The target is a DUF7793 domain-containing protein from a Bacteroidota bacterium.

Target sequence: MEIKQHKVQIKHSEIFLDEEGILWLVPDADADIDLEEVKACYDTYEKMGFNKDNKVLQIIDIKGSASLTKEARDFAVANGSKFFLASAVISNNLSVRLIVNFFNLFYKSQPVPFKMFDSEENAKKWLRKFLQ

Starting nanobody, numbered sequentially along the chain: QVQLAETGGGLVQPGGARTLSCAASESVRSLFAMGWYRQAPGKPRELVAEIWKSGGTNYGDSLKGRFTISRDNAANTVNLQMNNLAPEDTALYYCNAALQRNHKLSNYWGQGTQVTVSS

Here is the predicted structure of the unmutated complex.
């Protein structure tokens, strides 16, 4: 049984680390994620001690339909490289796939590798490539 | 290897208070967090409270306010103050130190100290 460690509940999201030290962000299934929510998540990553010199691998586990406001998306793009070596989205939802594809088209030059997967196993295989 | 020594467990009356203490055997340079987890019979181990290297604290659901974690300056010791204890708080309390090396976490656990709240 995998233990969720260092679990923090934000208003619409759960953050924890798994036994491999991967940081999970799990939004509520039908959440509308606004700037306030993203800032609270990022404050948590900072309090955990993650920064440009101490980065972490991320999984974003989207269990249903979730949305980001434009302001939230822009903030995440501008600030994500402070915390993450790479970020994997787990979802089987078509609307999430379209959002991820749109993100990759419009934010091509952002420095955090970002990719969608349909399984935890494949996401983790990809993420481990960034550990050197 | 880091060794963790818990003290402060025992029998306590409902409404009572108790302080648990955990000392690490050596200074921990790679520390991510130190804190307390608990496990009641038939239940999974759950977070009680932790303090991150940065000084930020994190508490299990509905425990903030009754439980307070603190860290002694210059010591590898964390203390858990527990107030207004109820039978539901009966559990084996484990000290945990999580160390971060090469972007991975390693966990060290104490043997656990029993806290029993009698009715």
């Amino acid at each position: 049984m995998e233990i969720k460690q260092h679990k923090v509940q934000i208003k619409h999201s759960e953050i924890f680390l798994d036994e491999e030290g991967i940081l999970w962000l799990v939004p509520d299934a039908d959440a509308d994620i606004d700037l306030e929510e993203v800032k609270a998540c990022y404050d948590t990553y900072e309090k955990m001690g993650f920064n440009k010199d101490n980065k972490v691998l991320q999984i974003i586990d989207i269990k249903g339909s979730a949305s980001l406001t434009k302001e939230a998306r822009d903030f995440a793009v501008a600030n994500g490289s402070k915390f993450f070596l790479a970020s994997a989205v787990i979802s089987n939802n078509l609307s999430v796939r379209l959002i991820v594809n749109f993100f990759n088209l419009f934010y091509k030059s952002q420095p955090v590798p970002f990719k969608m997967f349909d399984s935890e196993e494949n996401a983790k295989k990809w993420l481990r490539k960034f550990l050197q | 290897q880091v060794q963790l020594a818990e003290t402060g467990g025992g029998l306590v009356q409902p409404g009572g208070a108790r302080t648990l203490s955990c000392a690490a055997s050596e200074s921990v340079r790679s520390l991510f967090a130190m804190g307390w987890y608990r496990q009641a019979p038939g239940k999974p181990r759950e977070l009680v409270a932790e303090i991150w290297k940065s000084g930020g604290t994190n508490y299990g659901d509905s425990l903030k306010g009754r439980f307070t974690i603190s860290r002694d300056n210059a010591a590898n010791t964390v203390n858990l103050q527990m107030n207004n204890l109820a039978p539901e708080d009966t559990a084996l309390y484990y000290c945990n130190a999580a160390l971060q090396r090469n972007h991975k976490l390693s966990n060290y656990w104490g043997q656990g100290t029993q806290v029993t709240v009698s009715s």

All structures and outcomes here are computed predictions, with no binding measurements behind them.

## Candidate 1

With Q100R/K104R in CDR3, the nanobody is expected to be a stronger binder. Q100 made just a hydrogen bond to target N54. The longer arginine keeps it, adds another to the target's K55 backbone and lies against target F50. Position 104 only grazes target E20 and L131 either way, so R100 is the likelier contributor, though it is not isolated. This becomes the running best.

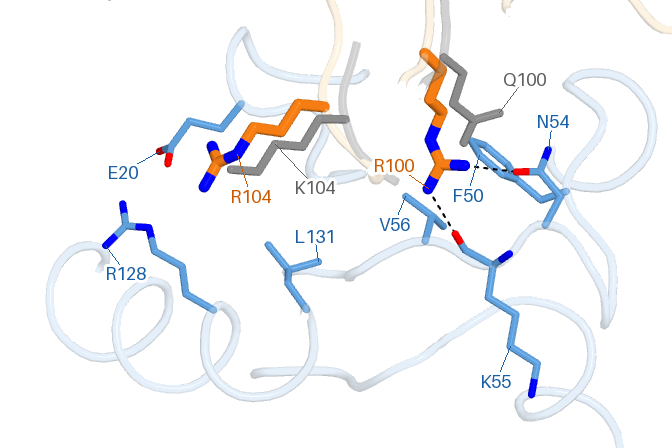
Q100R/K104R, with old side chains in gray, new ones in orange and target residues, including E20, F50, N54 and K55, in blue. Throughout, dashed lines are the polar contacts of just the one model drawn; the text goes by what most predictions agree on, which may be fewer bonds.

## Candidate 2

W52E/N58Y/H103T is expected to give a much weaker binder, and the model cannot place it reliably. In CDR2, W52 covered target V8, K47 and M48, and N58 hydrogen-bonded to the target's K7 backbone. H103 in CDR3 met target K55, L85 and L131. A charge and a short threonine may be poor substitutes for rings on these largely nonpolar surfaces.

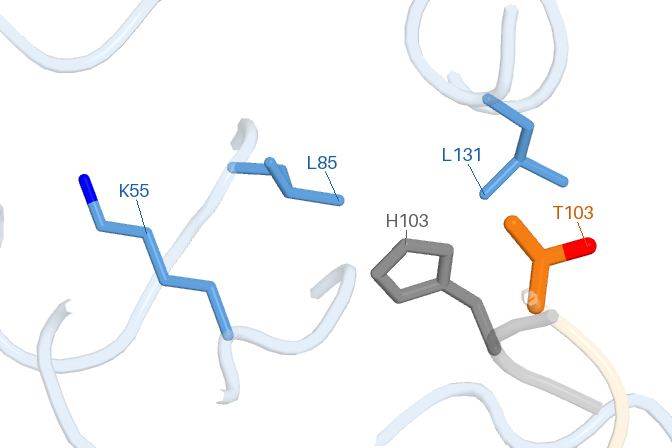
H103T laid onto the earlier design's pose, near target K55, L85 and L131.

## Candidate 3

E50D/N58D/R100Q is expected to bind about as well as the running best. In CDR2, D50 preserves the glutamate's hydrogen bond to target H6, while D58 trades the K7 backbone bond for contact with target V8 and a salt bridge to target K47. Q100 gives up target F50 and K55. Gains and losses may cancel, and candidate 1 stays.

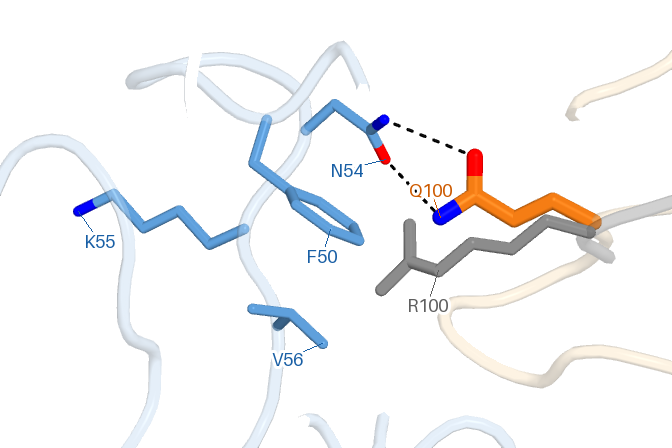
R100Q beside target F50, N54, K55 and V56.

## Candidate 4

A much weaker binder is expected from A33W/S54N/N107E, which has no dependable bound structure. A33 in CDR1 sat at the edge of target H6, where tryptophan may not fit. The other mutations alter hydrogen-bonding residues: S54 in CDR2 held the target's K47 backbone, and N107 in CDR3 held target Q5.

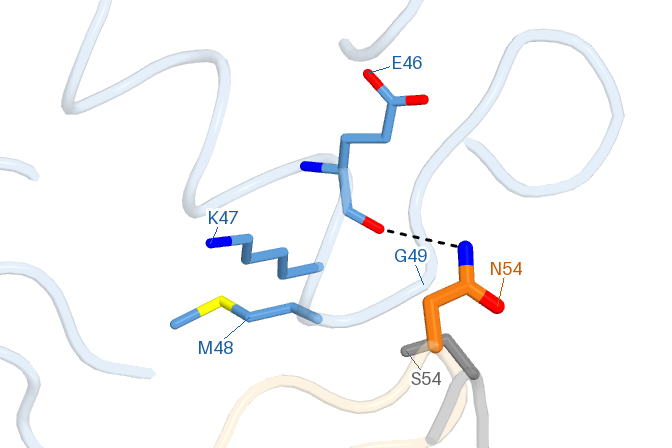
S54N next to target E46, K47, M48 and G49.

## Candidate 5

The E50S/R100W variant is expected to be a weaker binder. Serine still hydrogen-bonds to target H6. Tryptophan, however, leaves target F50, N54 and K55 for L17 and G21, and the binder's H103 loses target K55 and L85. The new nonpolar contacts apparently do not repay these losses.

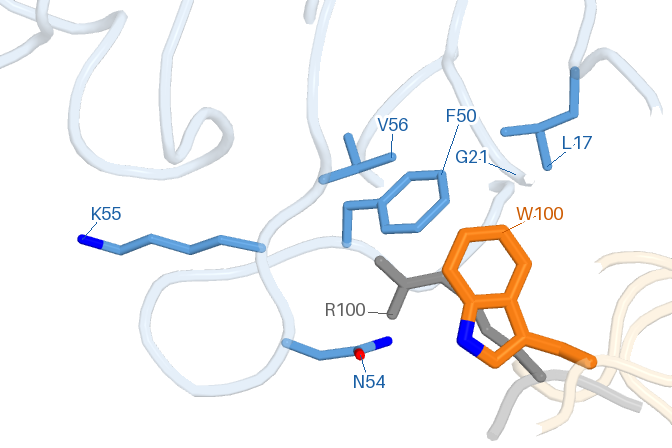
R100W among target L17, G21, F50, N54 and K55.

## Candidate 6

For A33V/N58D/L105Y, the expectation is a far weaker binder, with no trustworthy pose. D58 was accommodated in candidate 3, which casts suspicion on the other two mutations. Valine adds bulk near target H6, and tyrosine may be too large where L105, in CDR3, rested on target strand residues L17 and G21.

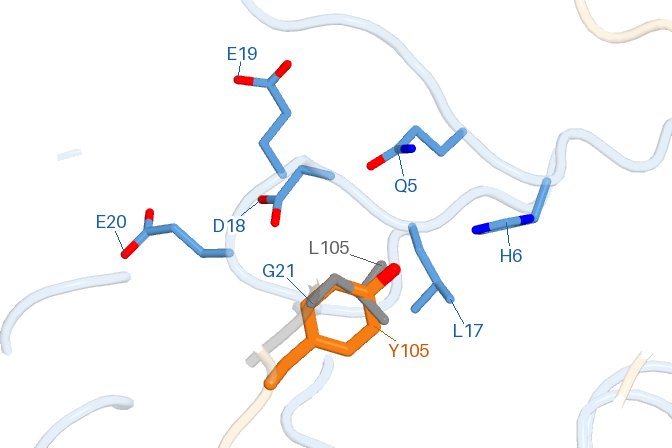
L105Y near target H6, L17 and G21.

## Candidate 7

A33P/S54P/A98P is expected to bind much more weakly, and its placement is uncertain. Both alanines, in CDR1 and CDR3, only brushed target H6, while S54 supplied a hydroxyl to the target's K47 backbone. Proline cannot donate that bond, and its rigid ring could distort any of the three loops.

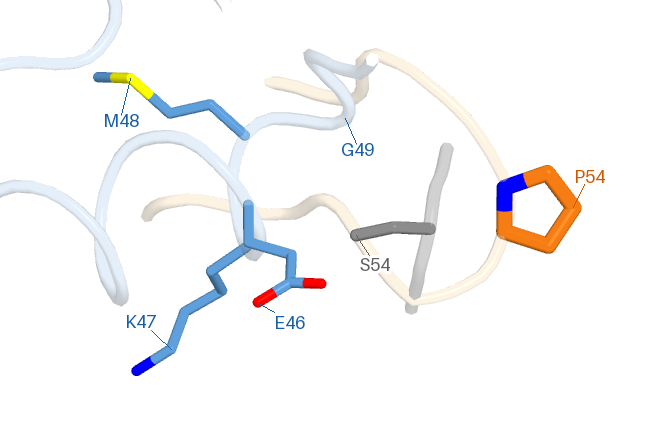
S54P alongside target K47 and M48.

## Candidate 8

F32Y/G56P/A98G makes for a much weaker expected binder. Y32 in CDR1 keeps phenylalanine's contacts with target H6, L17 and F50, exchanging packing against M48 for a bond to its backbone. P56 in CDR2 leans on target K47, G98 loses its slight touch on target H6, and the binder's H103 slips off target L131. These modest shifts do not explain so large a drop.

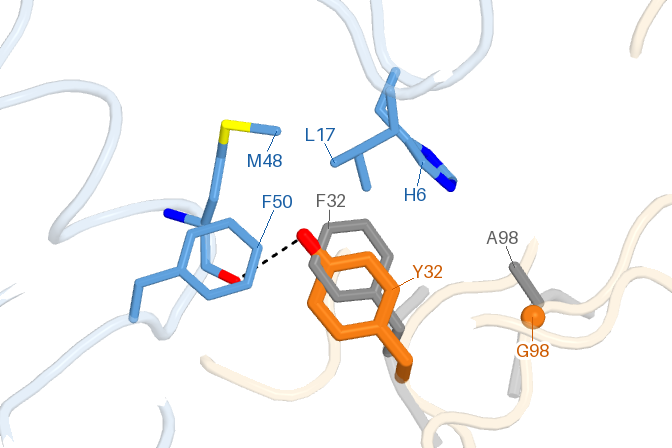
F32Y and A98G with target H6, L17, M48 and F50.

## Candidate 9

Carrying R100Y/R104K, the nanobody is expected to be a weaker binder. Tyrosine contacts target F50, N54 and V56 and retains the K55 backbone bond, but not the hydrogen bond to N54. K104 stays peripheral, and the binder's L105 loses target L17. Arginine's flexible stem and multiple hydrogen-bond donors may suit position 100 better than a ring.

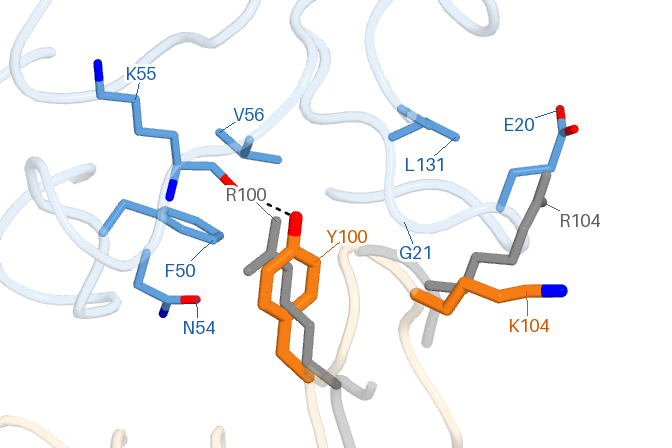
R100Y/R104K near target E20, F50, N54, K55 and V56.

## Candidate 10

W52F/H103Y/S106T is expected to yield a stronger binder. F52 keeps target K47 and M48 and trades V8 for H6, while the backbone of binder T57 gains a hydrogen bond to target K47. Y103 replaces histidine's K55 backbone bond with packing against that target residue and still covers L85 and L131, a surface that plausibly suits the larger ring. Position 106 in CDR3 has no lasting contact either way. All three mutations enter the running best.

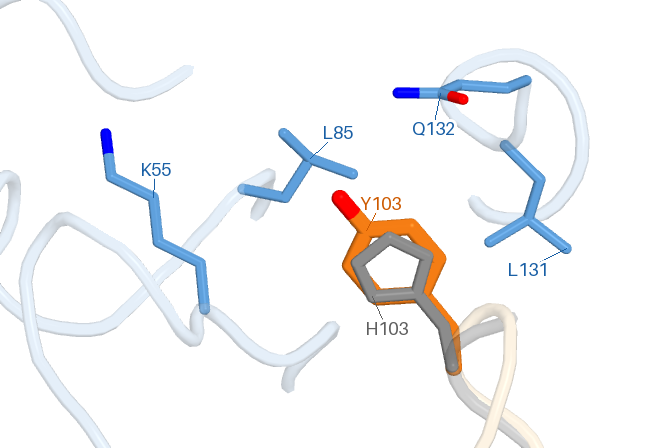
H103Y with target K55, L85 and L131.

## Candidate 11

With F52W/R100Q/Y103H, a much weaker binder is expected. These reversions restore the starting contacts at all three positions, so Q100 again reaches only target N54. Binder T57 loses its bond to target K47. Binder R104 loses a salt bridge to target E20 present in the running best, along with an unfavorable approach to target R128. The result supports the earlier substitutions as a group.

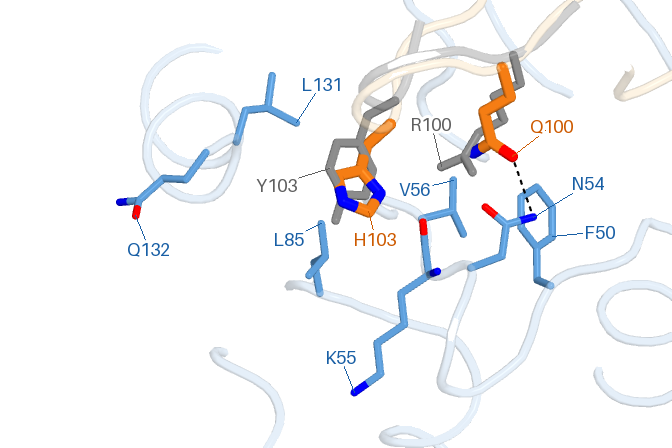
Y103H and R100Q beside target F50, N54, K55, L85 and L131.

## Candidate 12

N58G/R104K is expected to be a far weaker binder. Glycine forfeits the hydrogen bond to the target's K7 backbone and, unlike the earlier aspartate, offers nothing in exchange. Lysine does not maintain the salt bridge to target E20, and binder F52 comes away from target K47. Either mutation could be responsible.

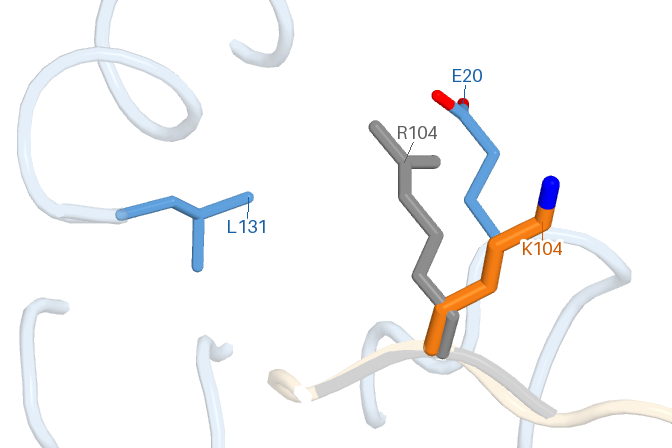
R104K near target E20 and L131.

## Candidate 13

The expectation for F32T/E50Y/S54Q/Y103L is a much weaker binder, for which the model settles on no clear complex. The rings that covered target H6, L17, M48 and F50 (position 32) and K55, L85 and L131 (position 103) are both gone. Larger side chains at 50 and 54 may also disrupt the hydrogen bonds to target H6 and K47.

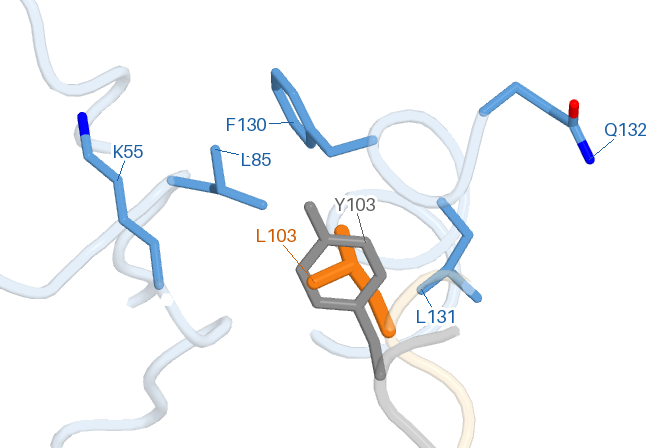
Y103L with target K55, L85 and L131.

## Candidate 14

F32I/E50P/G56D/Y103D is expected to bind far more weakly and cannot be positioned with confidence. The same two rings are removed, with a charge now replacing the one that faced target L85 and L131. Proline lacks glutamate's hydrogen-bonding group for target H6. Any attraction between binder D56 and nearby target K47 seems insufficient to compensate.

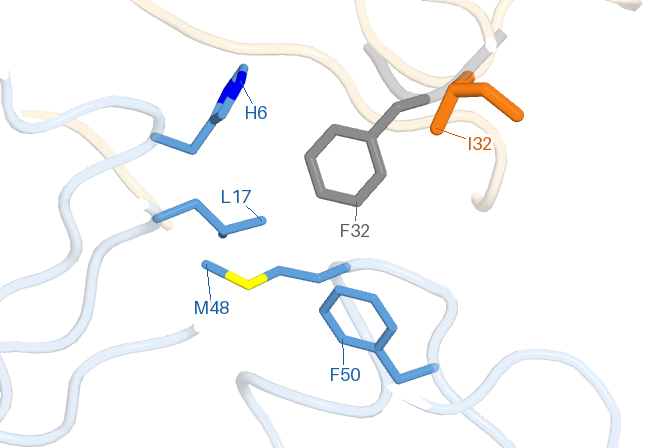
F32I laid onto the earlier design's pose, with target H6, L17, M48 and F50.

## Candidate 15

A33I/E50L/F52L/L105I gives a much weaker expected binder, without a reliable pose. I33 and L50 put nonpolar bulk near target H6 and remove a polar partner for it. L52 lacks the flat ring that lay against target K47 and M48, and I105 branches differently from the leucine that met target L17 and G21. Hydrophobicity alone appears not to be enough.

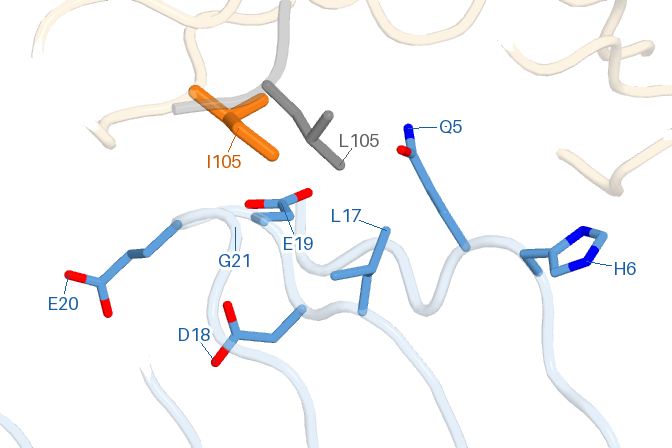
L105I near target H6, L17 and G21.

## Candidate 16

R29S/F32W/M34I/K53I is expected to be a stronger binder. W32 keeps phenylalanine's contacts with target H6, L17, M48 and F50 and adds a hydrogen bond to the M48 backbone, presumably through its ring NH. I53 in CDR2 now skims target M48 and G49, while CDR1 positions 29 and 34 remain without persistent contacts.

Binder Y37 and N107 gain hydrogen bonds to target H6, although F52 leaves that residue and R104 loses its salt bridge to target E20. W32 is a plausible contributor but is not tested alone. The four mutations are carried forward.

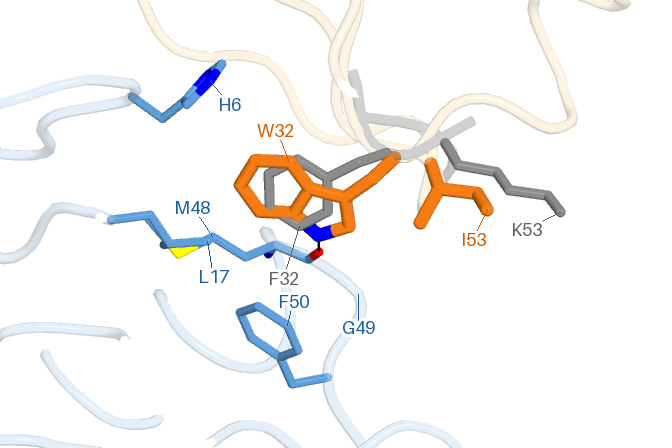
F32W and K53I with target H6, L17, M48, G49 and F50.

## Candidate 17

From T57L/R100G/N102L, a much weaker binder is expected. Position 57 keeps its bond to target K47, which runs through the binder's backbone. L102 in CDR3 meets target V56, where asparagine only grazed target L131. G100 loses target F50, N54 and K55 altogether, probably the main cost.

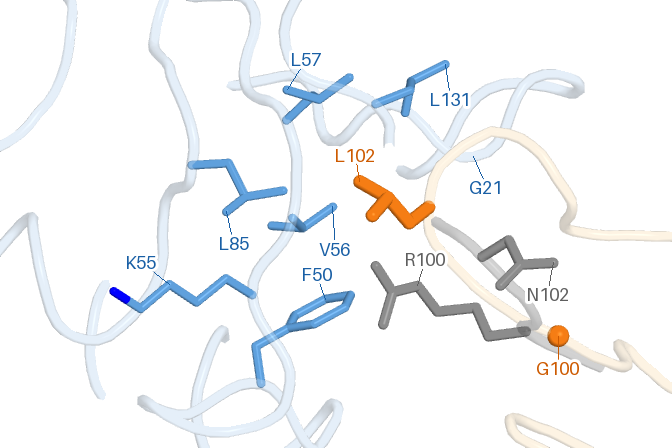
R100G and N102L near target F50, K55, V56 and L131.

## What the predictions favor

The best design overall is candidate 16, which differs from the start by R29S/F32W/M34I/W52F/K53I/Q100R/H103Y/K104R/S106T. It has a confidently modelled interface and is expected to be a much stronger binder.

Final sequence: QVQLAETGGGLVQPGGARTLSCAASESVSSLWAIGWYRQAPGKPRELVAEIFISGGTNYGDSLKGRFTISRDNAANTVNLQMNNLAPEDTALYYCNAALRRNYRLTNYWGQGTQVTVSS

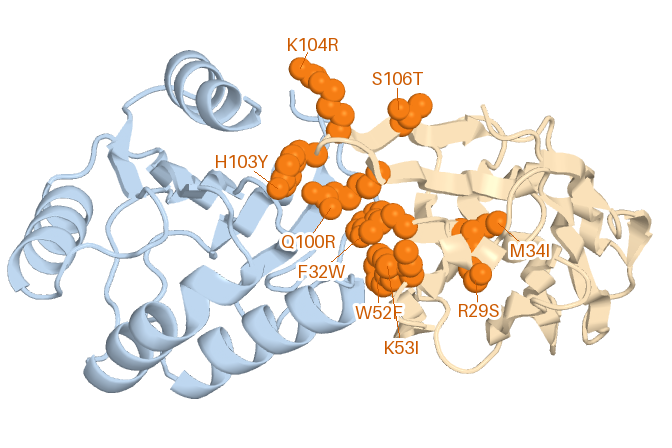
The final complex, with the target in pale blue, the binder in pale orange and side chains that differ from the start as orange spheres.

The predictions favor three aromatic anchors on the binder: W32 over target H6, L17, M48 and F50; F52 against helix residues K47 and M48; and Y103 over K55, L85 and L131. Position 100 does best with a long hydrogen-bond donor, arginine, spanning target F50, N54 and K55. Leucine at 105 covers target L17.

Polar contacts surround these anchors. Binder Y37, E50 and N107 hold target H6, with N107 also reaching Q5, and aspartate or serine at 50 can keep the H6 bond. Binder N58 and D61 engage target K7, while S54 and the T57 backbone hold target K47.

The predictions disfavor nonaromatic residues at the anchors, glycine at 58 or 100, large rings at 100, anything bigger than alanine at 33, nonpolar or bulky residues at 50, replacement of S54 or L105, and new prolines in the loops. All were tried in combination, so these cautions reflect patterns rather than isolated effects.